# Designing a minibinder against a DUF2237 domain-containing protein

Target sequence: MKFILLLPIFSLIMSINANDDDKNVFGNPLEVCCTEPLTGFYRNGYCSTGPSDHGRHVVCATVTQEFLDHSKAVGNDLSTRRPEYNFPGLKHGDCWCLCVLRWKAALQRGIAPPVNLAATHQRALDVVPLETLQQYDNSTGFCQNRDECPDR

Starting binder sequence: RIRVYEVKIALTSKQVKKLFKKLQKKYPKKVYAINQTPFNPGLVHINMKEGEKLTKEELEEVKKIVLEVKNE

Co-folded model of the target and the binder:
């Protein structure tokens, strides 16, 4: 019989981070962003977030070559595959759950990629107003890409 | 919907592979993958198959298996 020296001080903390209550920017249930590539902080296809997601990977965007090139130039290389991060490397037209601050920075440079609002987590609104996100909406509207957004 | 159980523990790559083999053997219809996020060292994510979740009893067993792997 082995005695387990149980020091309860450093106990294993386990929590559920796939949240059935995740809401999009409209307050509706969060929709899938994409599975090819498999996106999200949790790599489950959703722009879900939690306390451990310090980057707030909540904006479901369709990346453009312009956005990717800029991101690489400013030290946020999204084009190169990183197996250690389970990150596939992105190409023009891929969708991905972006850090909200990185999306905002691109917006300030006039190169923000279009977004899927139904798949964008409501926590994005902590950083960017809904009206601004709606200008980049790629759903049924005129924001399939930046050239289609009238207020760019 | 894919559930993900977040465990605050630092495991080596070898320990993550061992954990996955143990969990896949014990819960082959439930556990899909194990990921370790490089953004937060000391986090391990246990990804479930679509629609699957662990019962309370299974969660306690998984915690024990994780600690066994950490201490080996």
């Amino acid at each position: 019989m082995k005695f387990i020296l149980l020091l309860p001080i450093f106990s294993l903390i386990m929590s559920i981070n796939a949240n059935d209550d995740d809401k999009n920017v409209f307050g509706n249930p969060l929709e899938v962003c994409c599975t090819e590539p498999l996106t999200g902080f949790y790599r489950n296809g959703y722009c879900s977030t939690g306390p451990s997601d310090h980057g707030r990977h909540v904006v479901c965007a369709t990346v453009t070559q312009e956005f990717l090139d800029h991101s690489k130039a400013v030290g946020n290389d999204l084009s190169t595959r990183r197996p250690e991060y389970n990150f596939p490397g992105l190409k023009h037209g891929d969708c991905w759950c972006l850090c909200v601050l990185r999306w905002k920075a691109a917006l300030q440079r006039g190169i923000a990629p279009p977004v899927n609002l139904a798949a964008t987590h409501q926590r994005a609104l902590d950083v960017v107003p809904l009206e601004t996100l709606q200008q980049y909406d790629n759903s049924t509207g005129f924001c399939q890409n930046r050239d289609e957004c009238p207020d760019r | 919907r894919i559930r993900v159980y977040e465990v605050k523990i630092a495991l080596t790559s070898k320990q993550v592979k061992k954990l996955f083999k143990k969990l896949q053997k014990k819960y082959p219809k439930k556990v899909y993958a194990i990921n370790q996020t490089p953004f937060n060292p000391g986090l391990v994510h246990i990804n479930m198959k679509e629609g699957e979740k662990l019962t309370k009893e299974e969660l306690e067993e998984v915690k024990k298996i994780v600690l066994e792997v950490k201490n080996e």

The target is a DUF2237 domain-containing protein, and the 72-residue binder starts out meeting it in two areas. Its first strand pairs with the target strand around Ser15, while its second helix covers target Leu12 and Met14. Its other strands and the loop between them face target Phe41, Tyr42, Ser52 and Tyr85.

All structures and binding changes here are computed, not measured in the lab. Each design adds swaps to the best binder so far, called the working design.

## The paired strand and the central loop

E6Y/F39Y/N40F alters binder Glu6, which pairs with the backbone of target Ser15 and hydrogen-bonds to target Ser52. It also replaces Phe39, which grazes target Phe41, and Asn40, which bonds to target Ser52 and His54. Predicted binding underperforms the working design. No reliable pose emerges, so lost polar bonds are only a possible explanation.

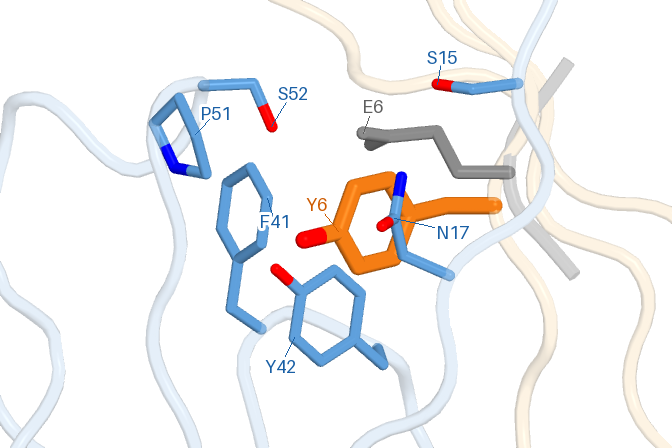
E6Y near target Ser15, Tyr42 and Ser52, with the old side chain gray, the new one orange and target residues blue. The close-ups each come from a single predicted structure, whose polar contacts are dashed; the description keeps to bonds found in a majority of the models.

K8A/F39E shortens binder Lys8, which lies against target Ile13 and pairs with its backbone, and again replaces Phe39. With these swaps, binding should stay about the same. Ala8 keeps the backbone bond, and Glu39 bonds to target His57. The lysine side chain may be dispensable, or a loss and a gain may cancel. Neither swap is kept.

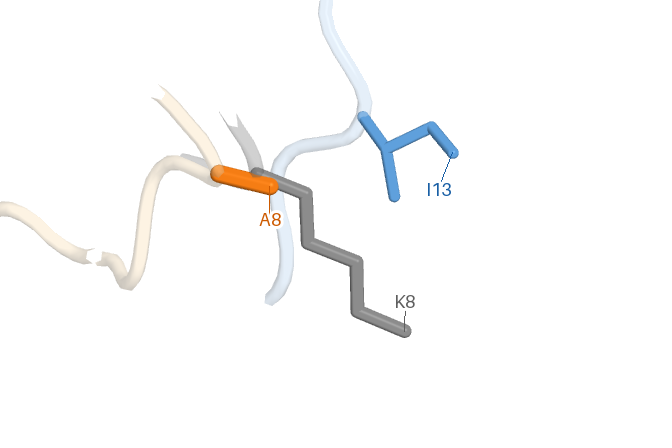
K8A beside target Ile13.

P38M/V66I changes binder Pro38, resting on target Tyr85, and Val66, against target Leu12. The variant is predicted to be a better binder and becomes the working design. Met38 reaches target Phe87 as well as Tyr85, and Ile66 stays on Leu12, though binder Asn40 loses its bond to target His54. Extra nonpolar surface at either position could explain the gain.

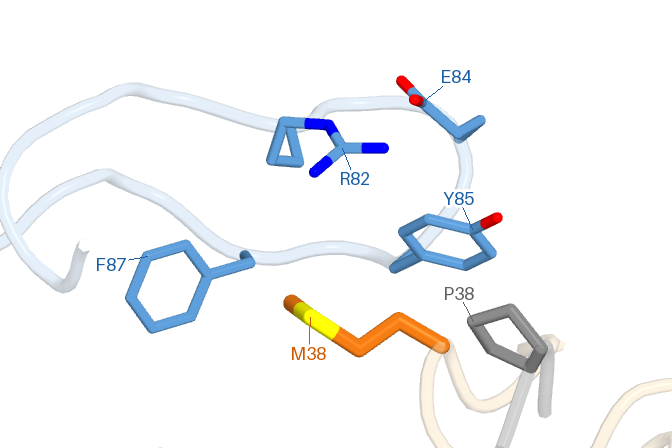
P38M among target Arg82, Glu84, Tyr85 and Phe87.

E6R/K8V/K63Y replaces both strand-pairing residues Glu6 and Lys8, along with binder Lys63, which covers target Leu12 and Met14. The modelled complex appears far less stable, with no dependable pose. Reversing the charge at position 6 is one suspect among the three changes.

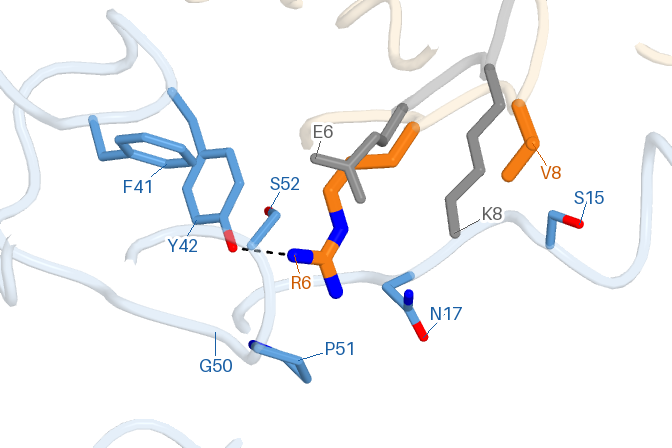
E6R and K8V, with target Ser15, Asn17, Tyr42 and Ser52.

E6P alone changes the glutamate that binds target Ser15 and Ser52. Predicted binding falls far below the working design, and the binder cannot be placed with confidence. Proline lacks a backbone NH and fits poorly in a strand, so it probably disrupts the pairing as well as removing the side-chain bond.

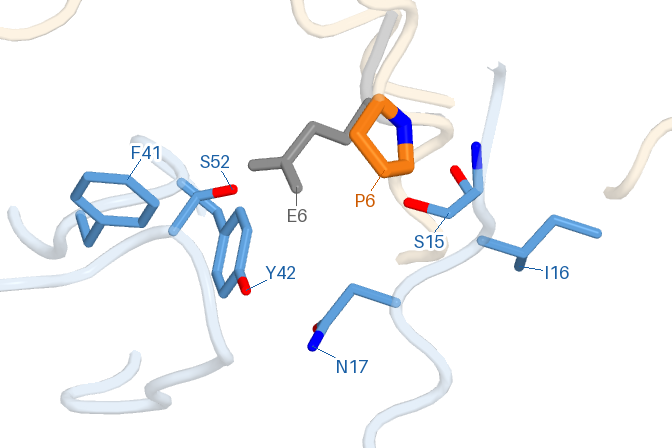
E6P laid onto the earlier pose, near target Ser15, Ile16 and Ser52.

## Around target Phe41

T37N/F39Y changes binder Thr37, against target Phe41, and Phe39, now against target His57. Binding should strengthen greatly, and both swaps are carried forward. Asn37 keeps the Phe41 contact and adds a hydrogen bond to that residue's backbone, while Tyr39 stays on His57. Binder Gln36 and Leu43 also settle against target Tyr85 and Phe41, respectively. The new bond may anchor the loop, although the two swaps cannot be separated. F39Y also appeared in the first design, a reminder that a losing combination does not condemn each member.

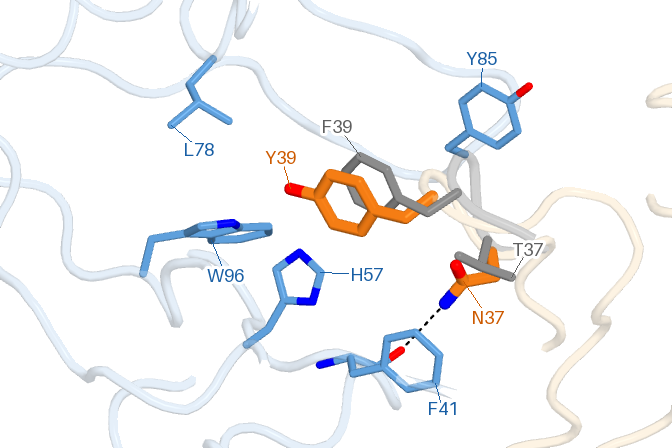
T37N and F39Y, with target Phe41, His57, Tyr85 and Trp96.

N40V replaces binder Asn40, which by now only brushes target Ser52 and His54. The variant is a better binder in the prediction and becomes the working design. Val40 nestles against target Phe41, binder Tyr39 gains a hydrogen bond to target Trp96, and binder Val62 reaches target Met14. This gain belongs to a single swap. A compact nonpolar group probably suits the aromatic ring better than an amide that has lost its partners.

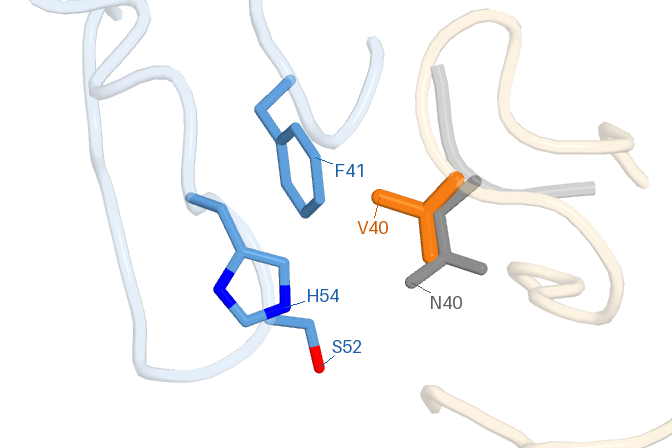
N40V near target Phe41, Ser52 and His54.

N35K/H45D/E68D alters binder Asn35, which touches target Arg43 and bonds to target Asn86, and His45, which lies against target Phe41 and Tyr42. Binder Glu68 has no lasting contact. The computed complex appears much less stable. The pose shifts, Lys35 bonds to the Arg43 backbone instead, and Asp45 retains only Tyr42. Binder Val4 also loses its pairing with target Asn17. A small charged group is plausibly a poor substitute for histidine beside these rings.

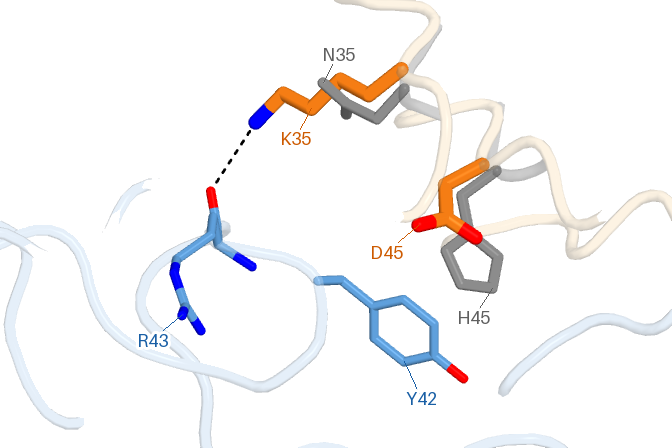
N35K and H45D near target Tyr42 and Arg43, with the old binder laid onto the new pose.

## The second helix and the strand register

N47M/K63W/K64F replaces binder Asn47, which bonds to the backbone of target Tyr42 and Arg43. It also changes Lys63, which now bonds to the target Leu12 backbone while covering Leu12 and Met14, and Lys64, which has no regular partner. Predicted binding underperforms the working design. Met47 touches the same residues without hydrogen bonds, Trp63 meets target Ile9, Leu12 and Ile13, and Phe64 finds no steady contact. Binder Val4 switches its pairing from target Asn17 to Ile16. The added bulk apparently does not repay the lost bonds and altered pairing.

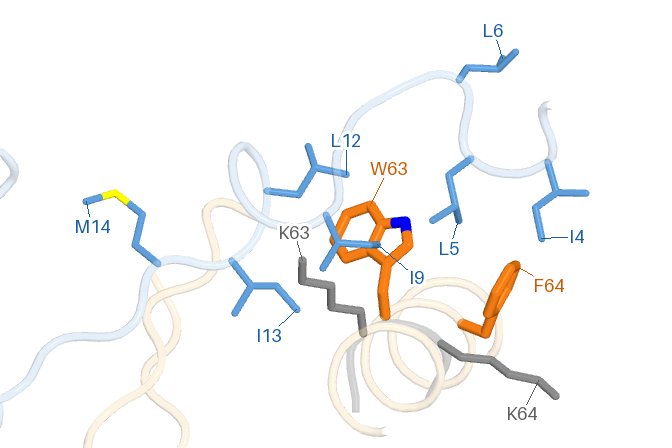
K63W and K64F, with target Ile9, Leu12, Ile13 and Met14.

N37D/K63R makes two conservative-looking swaps, at the binder asparagine bonded to target Phe41 and the lysine over target Leu12 and Met14. Binding should weaken sharply. In a shifted pose, Asp37 scarcely reaches Phe41, Arg63 moves to target Met14 and Ile16, and binder Val4 pairs with target Asn19 instead of Asn17. Aspartate's side chain cannot donate a hydrogen bond as asparagine's can, which may release the loop, though Arg63 could also drive the slip.

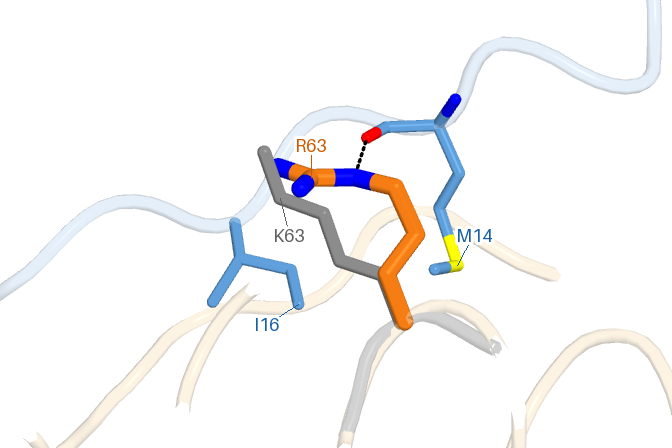
K63R near target Met14 and Ile16, with the old binder laid onto the new pose.

E6Y/V40M/K63F changes binder Glu6 at target Ser15 and Ser52, Val40 at target Phe41, and Lys63 at target Leu12 and Met14. The variant is predicted to be a far worse binder. Tyr6 keeps the strand pairing and touches target Tyr42, but the Ser52 bond is gone. Met40 leaves Phe41, and Phe63 keeps the packing without the bond to Leu12. Binder His45 and Ile66 also lose contacts, with target Phe41 and Leu12 respectively. These losses together probably outweigh the new aromatic contact.

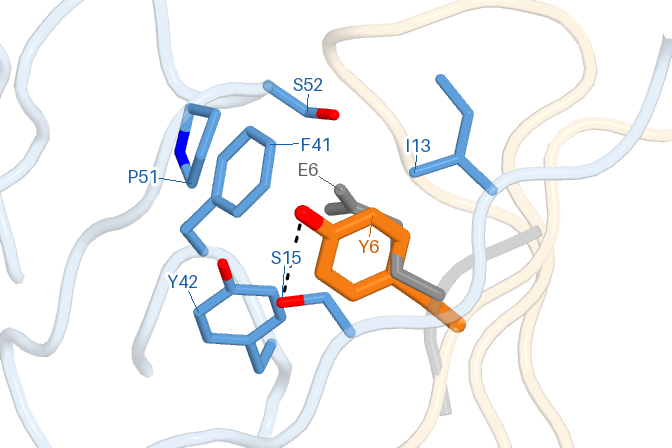
E6Y with target Ser15, Phe41, Tyr42 and Ser52.

## The rim and the loop's flanks

I2M/S13P/Q36A changes binder Ile2, which skims target Asn17 and Asn44, Ser13, which skims target Glu84, and Gln36, against target Tyr85. The modelled complex appears more stable, and all three swaps enter the working design. Met2 rests on Asn44 and Pro13 on Glu84, while Ala36 still touches Tyr85. Firmer contacts at the rim may account for the gain, but no swap is tested alone.

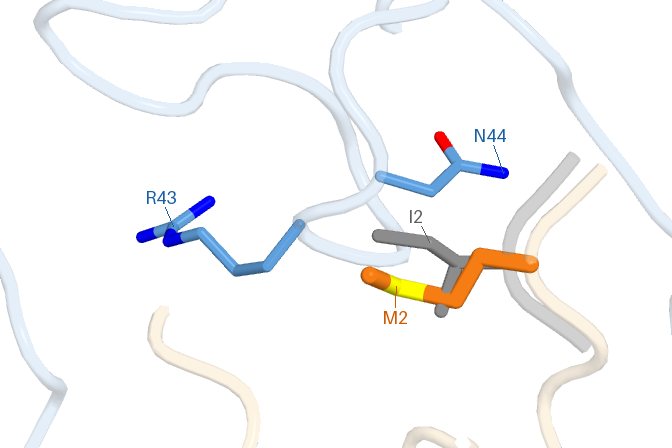
I2M beside target Arg43 and Asn44.

R1E/E6S/L43I replaces binder Arg1, bonded to the target Asn19 backbone, Glu6, bonded to target Ser15 and Ser52, and Leu43, against target Phe41 and Ser52. Predicted binding trails the working design by a wide margin, and no trustworthy pose results. Serine may be too short to stand in for glutamate, but the cause is unresolved.

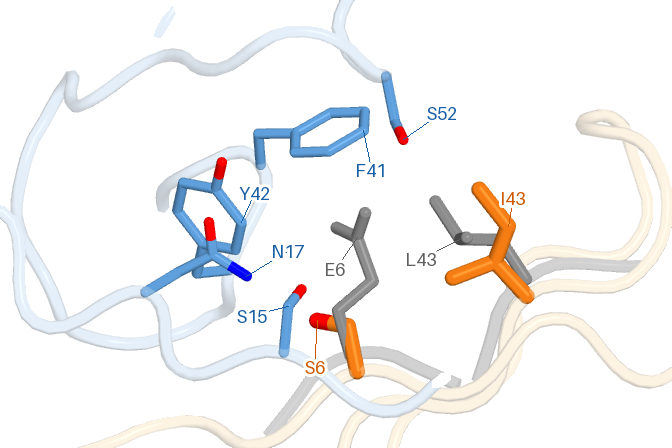
E6S and L43I laid onto the earlier pose, near target Ser15, Phe41 and Ser52.

I9V/Y39R/L43P alters binder Ile9, against target Leu12, and Leu43 again. It also replaces Tyr39, which touches target Phe41 and His57 and bonds to target Trp96. Binding should weaken greatly. Without a reliable pose, chemistry can only suggest reasons: arginine removes a ring from an aromatic neighborhood, and proline may distort the binder's third strand.

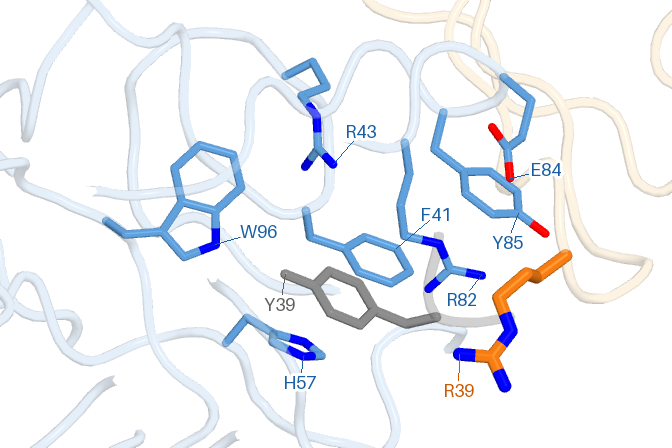
Y39R laid onto the earlier pose, among target Phe41, His57, Tyr85 and Trp96.

## The strand and the target Tyr85 patch

Y5V/M38Y changes binder Tyr5, lying across target Met14 and Ile16, and Met38, on target Tyr85 and Phe87. The variant is predicted to be a worse binder. Val5 hardly reaches the target strand. Tyr38 keeps both aromatic partners and adds target Arg82, and binder Arg3 gains a salt bridge to target Asp20. Uncovering the hydrophobic strand may cost more than these additions return.

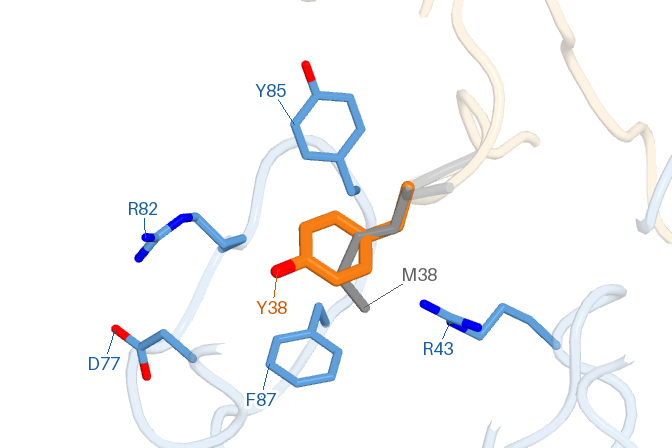
M38Y with target Arg82, Tyr85 and Phe87.

E6T/M38P removes the binder glutamate at target Ser15 and Ser52 and returns Met38, on target Tyr85 and Phe87, to proline. The computed complex appears far less stable. The strand slides by two residues, pairing Thr6 with target Asn17 and binder Val4 with target Asn19, and Pro38 misses Phe87. Threonine generally favors strands, so the slip suggests that glutamate's side chain helps set the register.

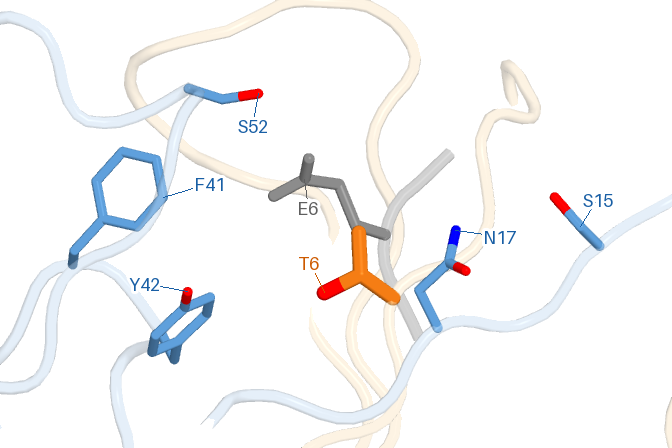
E6T near target Ser15, Asn17 and Ser52.

E6Y/N37Q/L59K replaces Glu6 once more, along with binder Asn37, bonded to target Phe41, and Leu59, against target Met14. Predicted binding falls well short of the working design, with no convincing pose. Each swap could do harm, by removing the Ser52 bond, overextending the amide, or putting charge beside methionine.

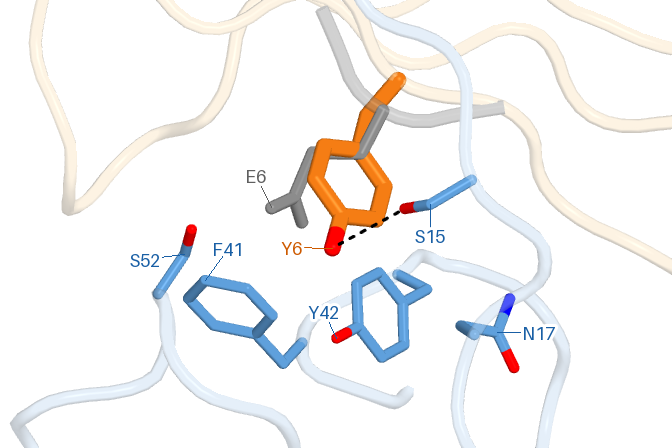
E6Y with target Ser15, Asn17, Phe41, Tyr42 and Ser52.

E6Q/N35L/M38I changes binder Glu6 at target Ser15 and Ser52, Asn35 at target Arg43 and Asn86, and Met38 at target Tyr85 and Phe87. Binding should weaken markedly, and the pose is again uncertain. Glutamine keeps glutamate's length without its charge, but leucine also cannot form the Asn86 bond, so this does not prove the charge essential.

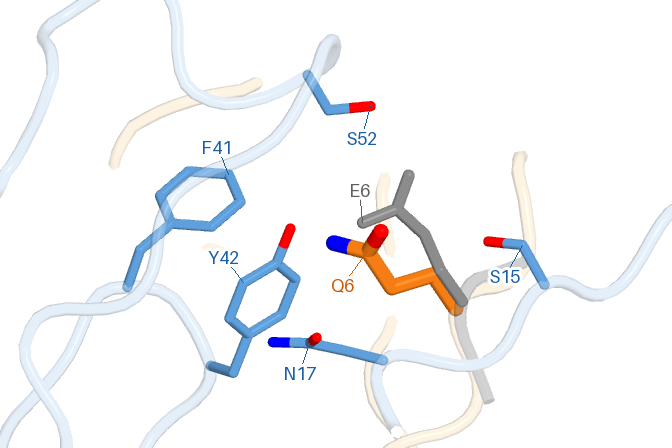
E6Q near target Ser15, Tyr42 and Ser52.

## What the target wants

The best design carries I2M/S13P/Q36A/T37N/P38M/F39Y/N40V/V66I. It has a confidently modelled interface and is predicted to bind far better than the starting binder.

Its sequence: RMRVYEVKIALTPKQVKKLFKKLQKKYPKKVYAINANMYVPGLVHINMKEGEKLTKEELEEVKKIILEVKNE

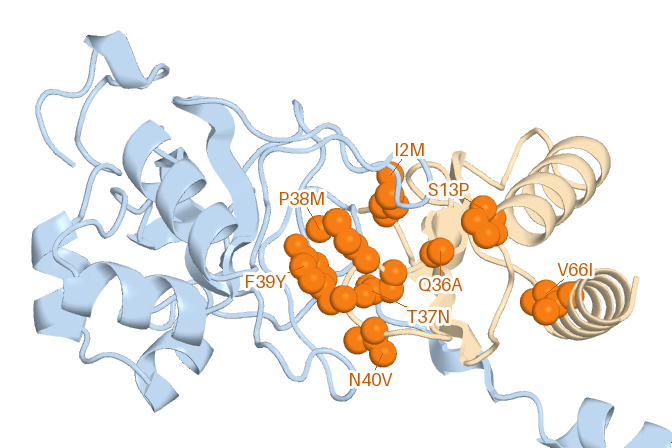
The whole final complex, with the target pale blue, the binder pale orange and side chains that differ from the start as orange spheres.

The predictions favor a strand held in register, with binder Val4 paired to target Asn17 and Glu6 paired to target Ser15 and bonded to target Ser52. Every design replacing Glu6 fares worse, although only proline is tested alone. They also favor nonpolar cover for target Leu12, Met14 and Ile16, supplied by binder Tyr5, Val7, Ile9, Leu59, Ile66 and Leu67. No design replacing the neighboring Lys63 improves.

In the binder's central loop, the favored pattern is an amide at 37 for the target Phe41 backbone, methionine at 38 for target Tyr85 and Phe87, tyrosine at 39 for target His57 and Trp96, and compact valine at 40 against Phe41. Only valine's benefit is shown in isolation. Around the loop, the preferred design keeps Leu43 and His45 against Phe41 and the hydrogen-bonding amides of Asn35 and Asn47, with Met2 and Pro13 at the rim.

The predictions argue against proline in the paired strand and, less directly, against shrinking binder Tyr5, adding charge at 37 or 45, or trading hydrogen bonds for bulk. New contacts are unlikely to help if the strand slips out of register.